Target, cytochrome c from Bacteria candidate phyla: MRGSGGRRAVTRRGAVAGRLLVLLVAALASDGAGADATAQSQIARGRALYVQYCFACHLPGSVGPELTREVLAGMGTARNLFNFIRTAMPQNAPGSLTDQEYWDILAHMLVEAGLLPAEMRPGPETADSIRLAP

Starting nanobody, numbered sequentially along the chain: QVQLVESGGGLVQPGGSLRLSCAASRSISSSNYVGWYRQAPGKERESVASHYVGIGTFYADSVKGRFTISRDNAKNTVYLQMNSLKPEDTAVYYCTTFNFSTGEASWGQGTQVTVSS

Predicted structure:
């Protein structure tokens, strides 16, 4: 006995429309998400490294300066900031991280301070062109 | 390139004092950062004292209250006054300067401090 016409019609329309919308959204986001995801991955790695190696010393009143926008902007360029932290930080083991780990930390610090757009990736090729202006 | 030469290290008894000097080959008045680091045998180098122009002076917890960093721009010299010395302060001490506007960094060759009875 076929009595429920509404169940049959709703199921077929809902399933087709939902699948098409999901596929279209995924396709539109793939290229842009890849580039932004790489920059966001760098920032996320930098935050984890910053928490592990830097955070405790750079809290207010701790053994290092608070890393404000003004302090970081005073470094001039991402190159200058990288050169300083690579040779002088962390305080208990200066120069102990890899160059990439220092770039990752730098990305976190500059984005958190509002000195770098989150989609930019600081590194050797961009270091001199990233100006740290207030 | 600024050349840095440390002096004033030596052998001292526990509770004693030393003053380290770091002579620069040219003006350090434009250096935004001066610091002292130390390295004990078999250990990684660590920061002991730091001065950031316009920000403040910072010390490792292990030396806070006993050590004082200072600088004399007219003499192109950085100092570390070390009081109440302990055997744990035994290390080679290194001076450093950094100019954040130019990216110029300098490190000294170090001076030995030995605290022993």
């Amino acid at each position: 006995m076929r009595g429920s016409g509404g169940r049959r019609a709703v199921t077929r329309r809902g399933a087709v429309a939902g699948r098409l919308l999901v596929l279209l959204v995924a396709a539109l986001a793939s290229d842009g998400a890849g580039a932004d995801a790489t920059a966001q991955s760098q920032i996320a790695r930098g935050r984890a490294l910053y928490v592990q190696y830097c955070f405790a010393c750079h809290l207010p009143g701790s053994v290092g300066p608070e890393l404000t926008r003004e302090v970081l902007a005073g470094m001039g360029t991402a190159r200058n900031l990288f050169n300083f932290i690579r040779t002088a930080m962390p305080q208990n083991a200066p120069g102990s991280l890899t160059d990439q780990e220092y770039w990752d930390i730098l990305a976190h610090m500059l984005v958190e301070a509002g000195l770098l757009p989150a989609e930019m990736r600081p590194g050797p090729e961009t270091a001199d062109s990233i100006r740290l202006a207030p | 390139q600024v050349q840095l030469v440390e002096s004033g290290g030596g052998l001292v008894q526990p509770g004693g004092s030393l003053r380290l000097s770091c002579a620069a080959s040219r003006s350090i008045s434009s250096s935004n950062y001066v610091g002292w680091y130390r390295q004990a045998p078999g250990k990684e180098r660590e920061s002991v004292a730091s001065h950031y122009v316009g920000i403040g002076t910072f010390y490792a917890d292990s030396v806070k209250g006993r050590f004082t960093i200072s600088r004399d721009n007219a003499k192109n010299t950085v100092y570390l006054q070390m009081n109440s010395l302990k055997p744990e302060d035994t290390a080679v001490y290194y001076c450093t300067t950094f100019n954040f506007s130019t990216g110029e960094a300098s490190w000294g060759q170090g001076t030995q401090v030995t605290v022993s009875s």

All structures, and all verdicts on whether a substitution strengthened, weakened or maintained binding, were computed rather than measured.

## Candidate 1: Y33->F/F100->R

The binder's Y33, in CDR1, lay against target F84. Its F100, in CDR3, touched target M75 and F84 and made a backbone hydrogen bond to target N80. The double substitution was superior to the starting design by the score and was carried forward.

F33 kept the contact with target F84. R100 kept the bond to target N80 and traded the aromatic packing for a hydrogen bond to the backbone of target G74. Elsewhere in the binder, R45 met target P94, F98 met target N80, and G103 gained a backbone hydrogen bond to target N83. The added bonds may have anchored CDR3, but neither substitution could be credited alone.

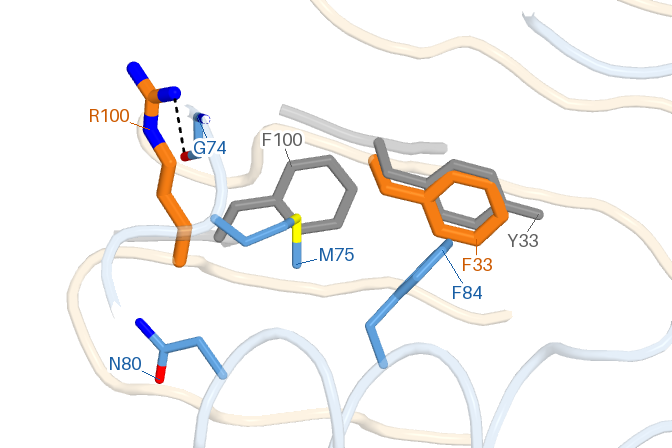
Y33->F/F100->R near target G74, M75, N80 and F84, with old side chains gray, new ones orange and target residues blue. In every panel, a dashed line is a polar contact in that particular model; the description keeps to bonds found in a majority of the models.

## Candidate 2: F33->Y/F58->Y

Binder F33 touched target F84, while F58, in CDR2, rested on the target loop at V63, G64 and P65. Adding a hydroxyl to both rings was predicted to be very damaging, and the pair was dropped. The binder could no longer be placed reliably. One or both sites may have been too nonpolar for a hydroxyl.

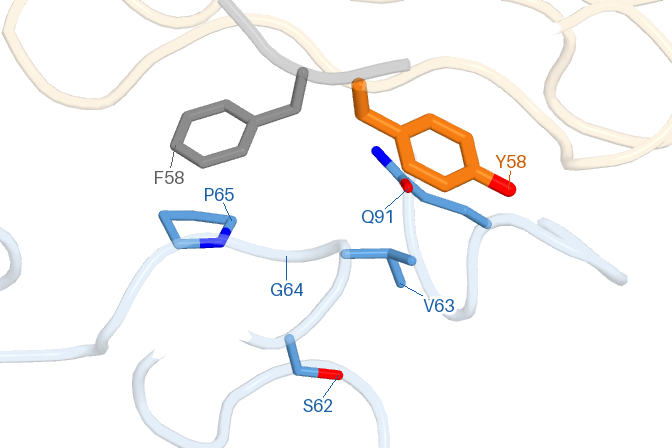
F58->Y beside target S62, V63, G64, P65 and Q91.

## Candidate 3: R100->G

In CDR3, R100 hydrogen-bonded to target G74 and N80. With glycine there, the candidate greatly underperformed the best design so far in silico. No dependable binding geometry emerged, plausibly because glycine had no side chain to reach target G74 and made the loop more flexible.

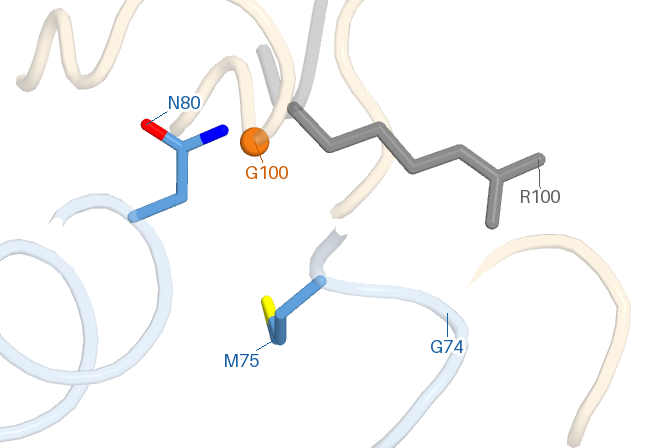
R100->G with target G74, M75 and N80.

## Candidate 4: F58->N

The ring of binder F58 covered target V63, G64 and P65. Asparagine was far inferior by the score and left the arrangement of the complex uncertain. Aromatic rings stack well on proline and on the exposed backbone of glycine, and a small polar amide probably could not supply that surface.

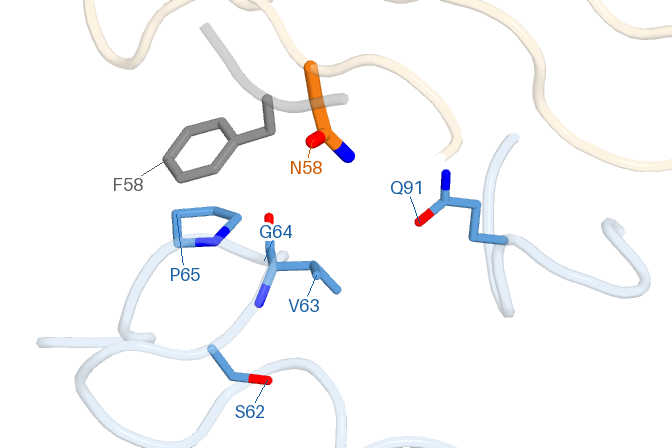
F58->N next to target S62, V63, G64, P65 and Q91.

## Candidate 5: Y59->L

Y59, in the binder's CDR2, only grazed target V63. Leucine was predicted to be very harmful, and no trustworthy complex formed. So faint a contact did not explain the loss, although the tyrosine may have supported the shape of CDR2.

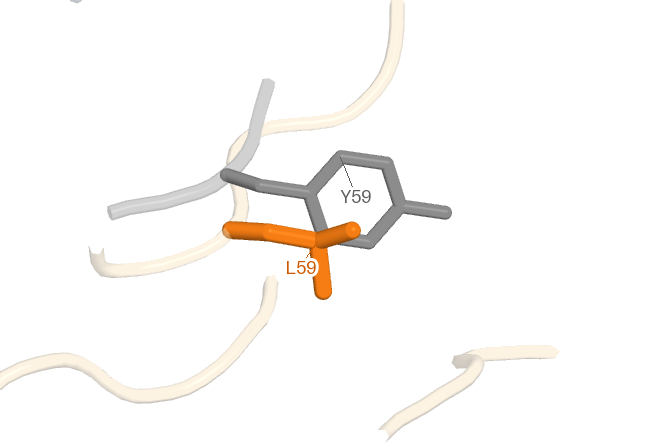
Y59->L, with no target residue near enough to be drawn.

## Candidate 6: Y52->F/R100->A

The binder's Y52, in CDR2, sat against target P65 and F84, and its R100 bonded to target G74 and N80. The modelled interaction became much weaker than that of the best design so far, and the binder's position was unresolved. Alanine could not offer arginine's side-chain hydrogen bonds, a likely cost, but the missing hydroxyl at position 52 may also have mattered.

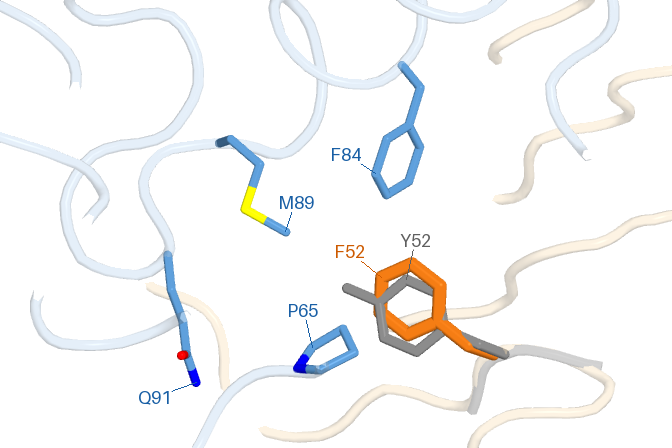
Y52->F among target P65, F84, M89 and Q91.

## Candidate 7: Y52->K/I55->Y

Within CDR2, Y52 contacted target P65 and F84, and I55 contacted V71 on a target helix. This pair underperformed badly in silico and gave no credible placement. Either a charge beside nonpolar residues or a bulky ring against target V71 could have spoiled the fit.

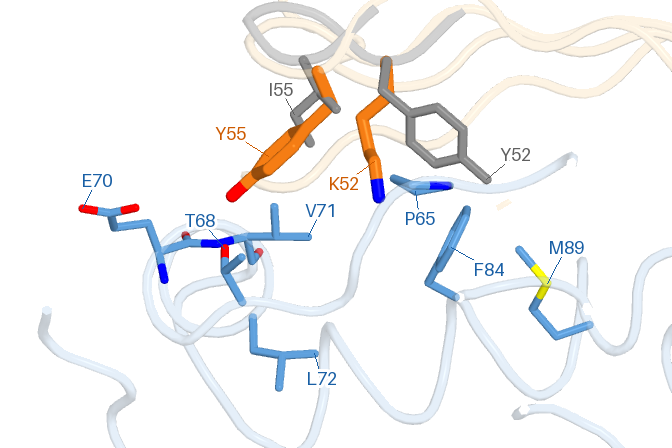
Y52->K/I55->Y laid onto the earlier design's pose, with target P65, T68, E70, V71, L72, F84 and M89.

## Candidate 8: N32->S

N32, in the binder's CDR1, made only glancing contact with target M75. Serine proved far superior by the score and joined Y33->F/F100->R in the best design so far.

S32 had no persistent contact with the target, so direct interactions did not account for the gain. A smaller side chain may have relieved crowding or helped CDR1 settle.

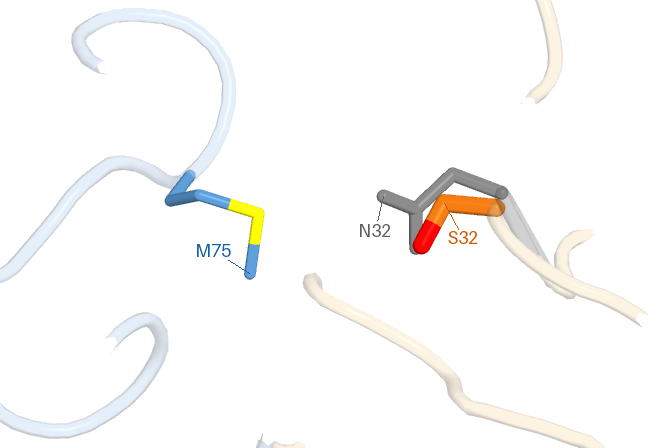
N32->S near target M75.

## Candidate 9: F33->P/Y52->W

Binder F33 and Y52 both leaned on target F84, with Y52 also reaching target P65. Replacing them was predicted to be severely damaging, and the binder found no well-defined position. Proline may have distorted CDR1 while removing an aromatic contact, or tryptophan may have been too large.

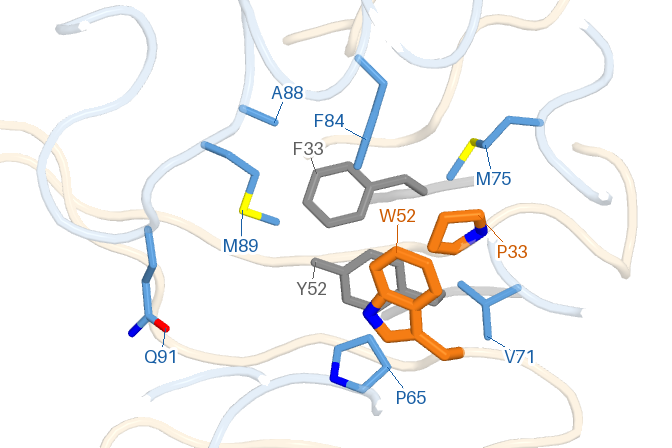
F33->P/Y52->W with target P65, V71, M75, F84, A88, M89 and Q91.

## Candidate 10: R100->F

This substitution restored the starting residue in place of binder R100, which bonded to target G74 and N80. The modelled interaction got much weaker, so arginine stayed.

F100 packed against target M75 and F84 but made neither hydrogen bond. Binder E46 gained a contact with target N92, while binder R45 lost target P94 and binder F98 lost target M75 and N80. Together with the glycine result, this suggested that position 100 needed a long hydrogen-bond donor, for which nonpolar bulk was no substitute.

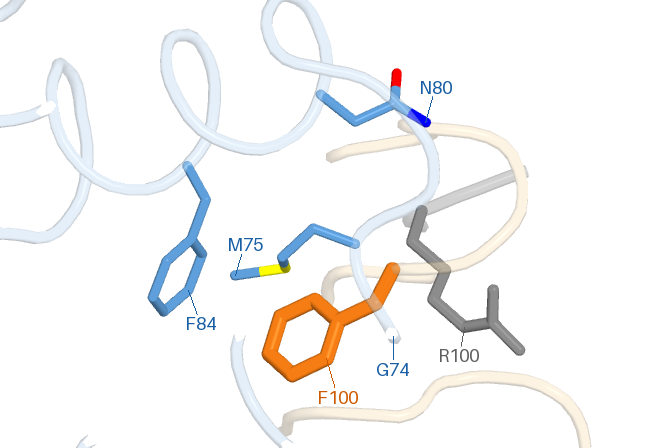
R100->F beside target G74, M75, N80 and F84.

## Candidate 11: G103->S

G103, in the binder's CDR3, held target N83 through a backbone hydrogen bond. Serine was predicted to be advantageous and was added to the best design so far.

S103 retained that bond and added hydrogen bonds to target N80 and N83, while binder R100 came to rest on target M75. The two asparagines lay about one helical turn apart, and a small hydroxyl side chain seemed well suited to bridging them.

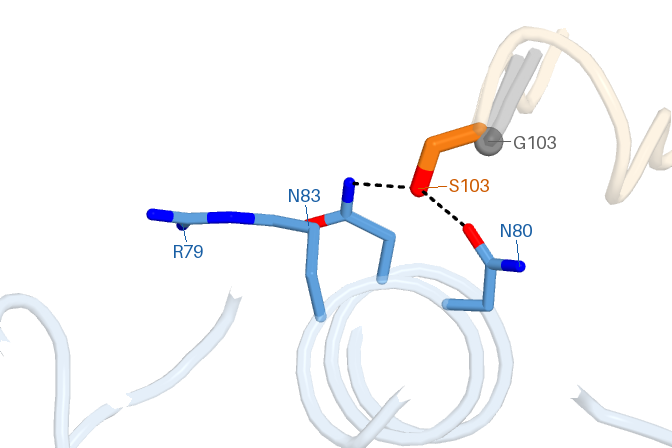
G103->S alongside target R79, N80 and N83.

## Candidate 12: F33->Y/R100->F

Binder F33 touched target F84, and R100 engaged target G74, M75 and N80. Returning both to their starting residues was far inferior by the score, with no reliable complex to inspect. Losing arginine had already been costly alone and probably contributed again. The share due to tyrosine could not be separated.

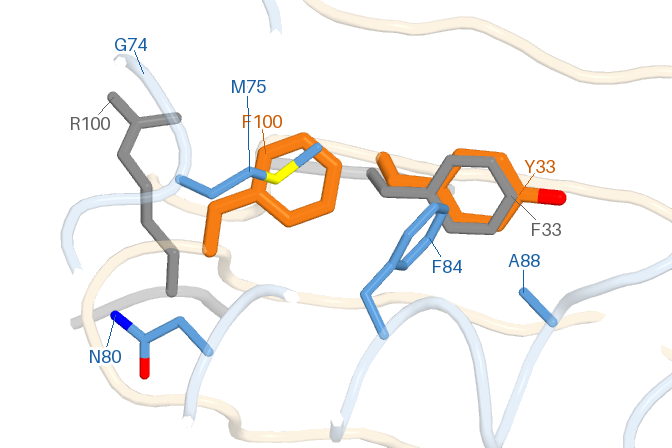
F33->Y/R100->F with target G74, M75, N80, F84 and A88.

## Candidate 13: F98->L/S103->R

In CDR3, F98 nestled against target M75, N80, N83 and F84, and S103 bonded to the same two asparagines. The combination was predicted to be highly harmful, and its binding mode was unclear. Leucine may have covered too little of this patch, or arginine may not have fitted where serine did.

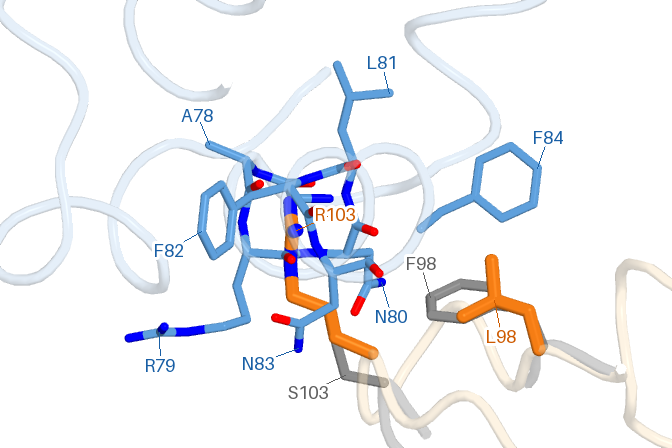
F98->L/S103->R laid onto the earlier design's pose, with target residues T77 through F84.

## Candidate 14: F33->Q/Y52->F

The binder's F33 and Y52 shared target F84, and Y52 also met target P65. In silico, this candidate underperformed the best design so far by a wide margin and could not be positioned with confidence. Glutamine may have been a poor partner for target F84, although Y52->F was never tested alone and could also have been responsible.

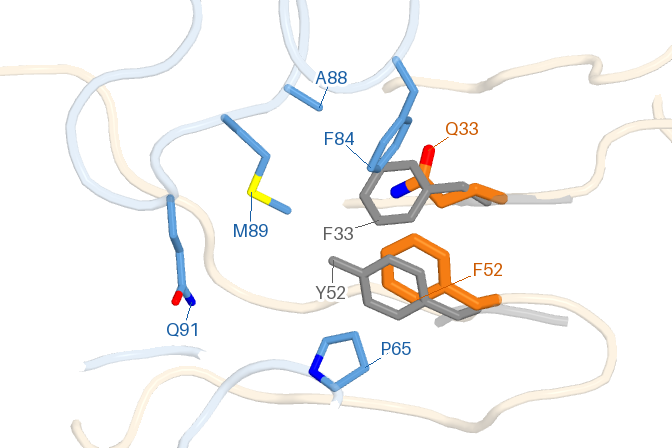
F33->Q/Y52->F near target P65, F84, A88, M89 and Q91.

## Candidate 15: Y59->R/S103->G

Binder Y59 brushed target V63, while S103 hydrogen-bonded to target N80 and N83. The modelled interaction weakened sharply, and no convincing placement remained. Glycine gave up serine's side-chain bonds, but candidate 8 had formed a complex with G103 and differed from this one only at position 59. That pointed to Y59->R, perhaps through a loss of support for CDR2.

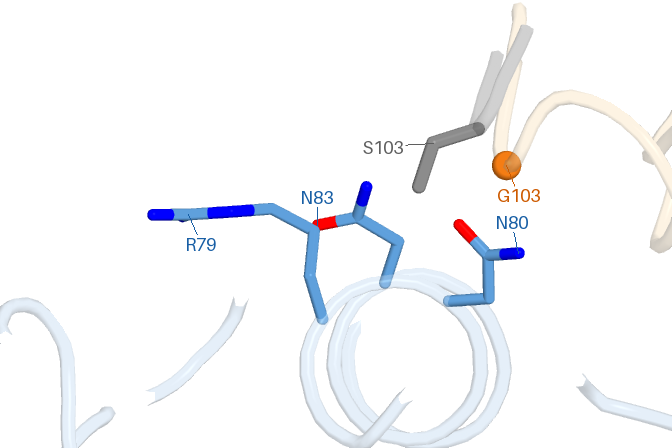
S103->G next to target R79, N80 and N83.

## The final design

Candidate 11 was the best overall. It carried N32->S/Y33->F/F100->R/G103->S, was far superior to the starting design by the score, and had a confidently predicted interface.

Final sequence: QVQLVESGGGLVQPGGSLRLSCAASRSISSSSFVGWYRQAPGKERESVASHYVGIGTFYADSVKGRFTISRDNAKNTVYLQMNSLKPEDTAVYYCTTFNRSTSEASWGQGTQVTVSS

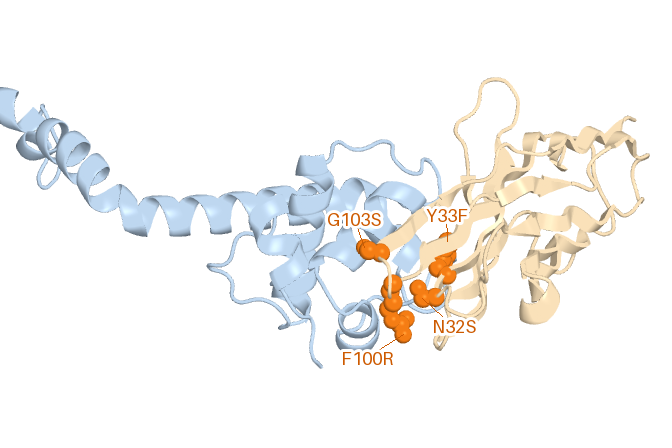
The whole final complex, with the target pale blue, the binder pale orange and the side chains that differ from the start as orange spheres.

## What the predictions favored

In CDR3, the predictions favored hydrogen bonding to the target's helices. The long side chain of binder R100 reached the backbone of target G74, and the small hydroxyl of binder S103 engaged target N80 and N83. In CDR1, serine was strongly preferred to asparagine at position 32, despite making no lasting contact.

Aromatic rings carried much of the modelled packing. Binder F33, Y52 and F98 gathered around target F84, and binder F58 covered target V63 to P65, while the aliphatic I55 met target V71. Other binder contacts were never varied: Y37 and S47 bonded to the backbone of target A88 and Q91, respectively, and E44, R45, A105 and W107 lay over target T87, A93 and P94.

The clearest things to avoid in the binder were glycine or phenylalanine at 100, asparagine at 58, and replacement of Y59, however slight its contact. Substitutions at 52, 55 and 98, and those replacing F33, lost only in pairs, so the predictions favored keeping these residues with less certainty about each one.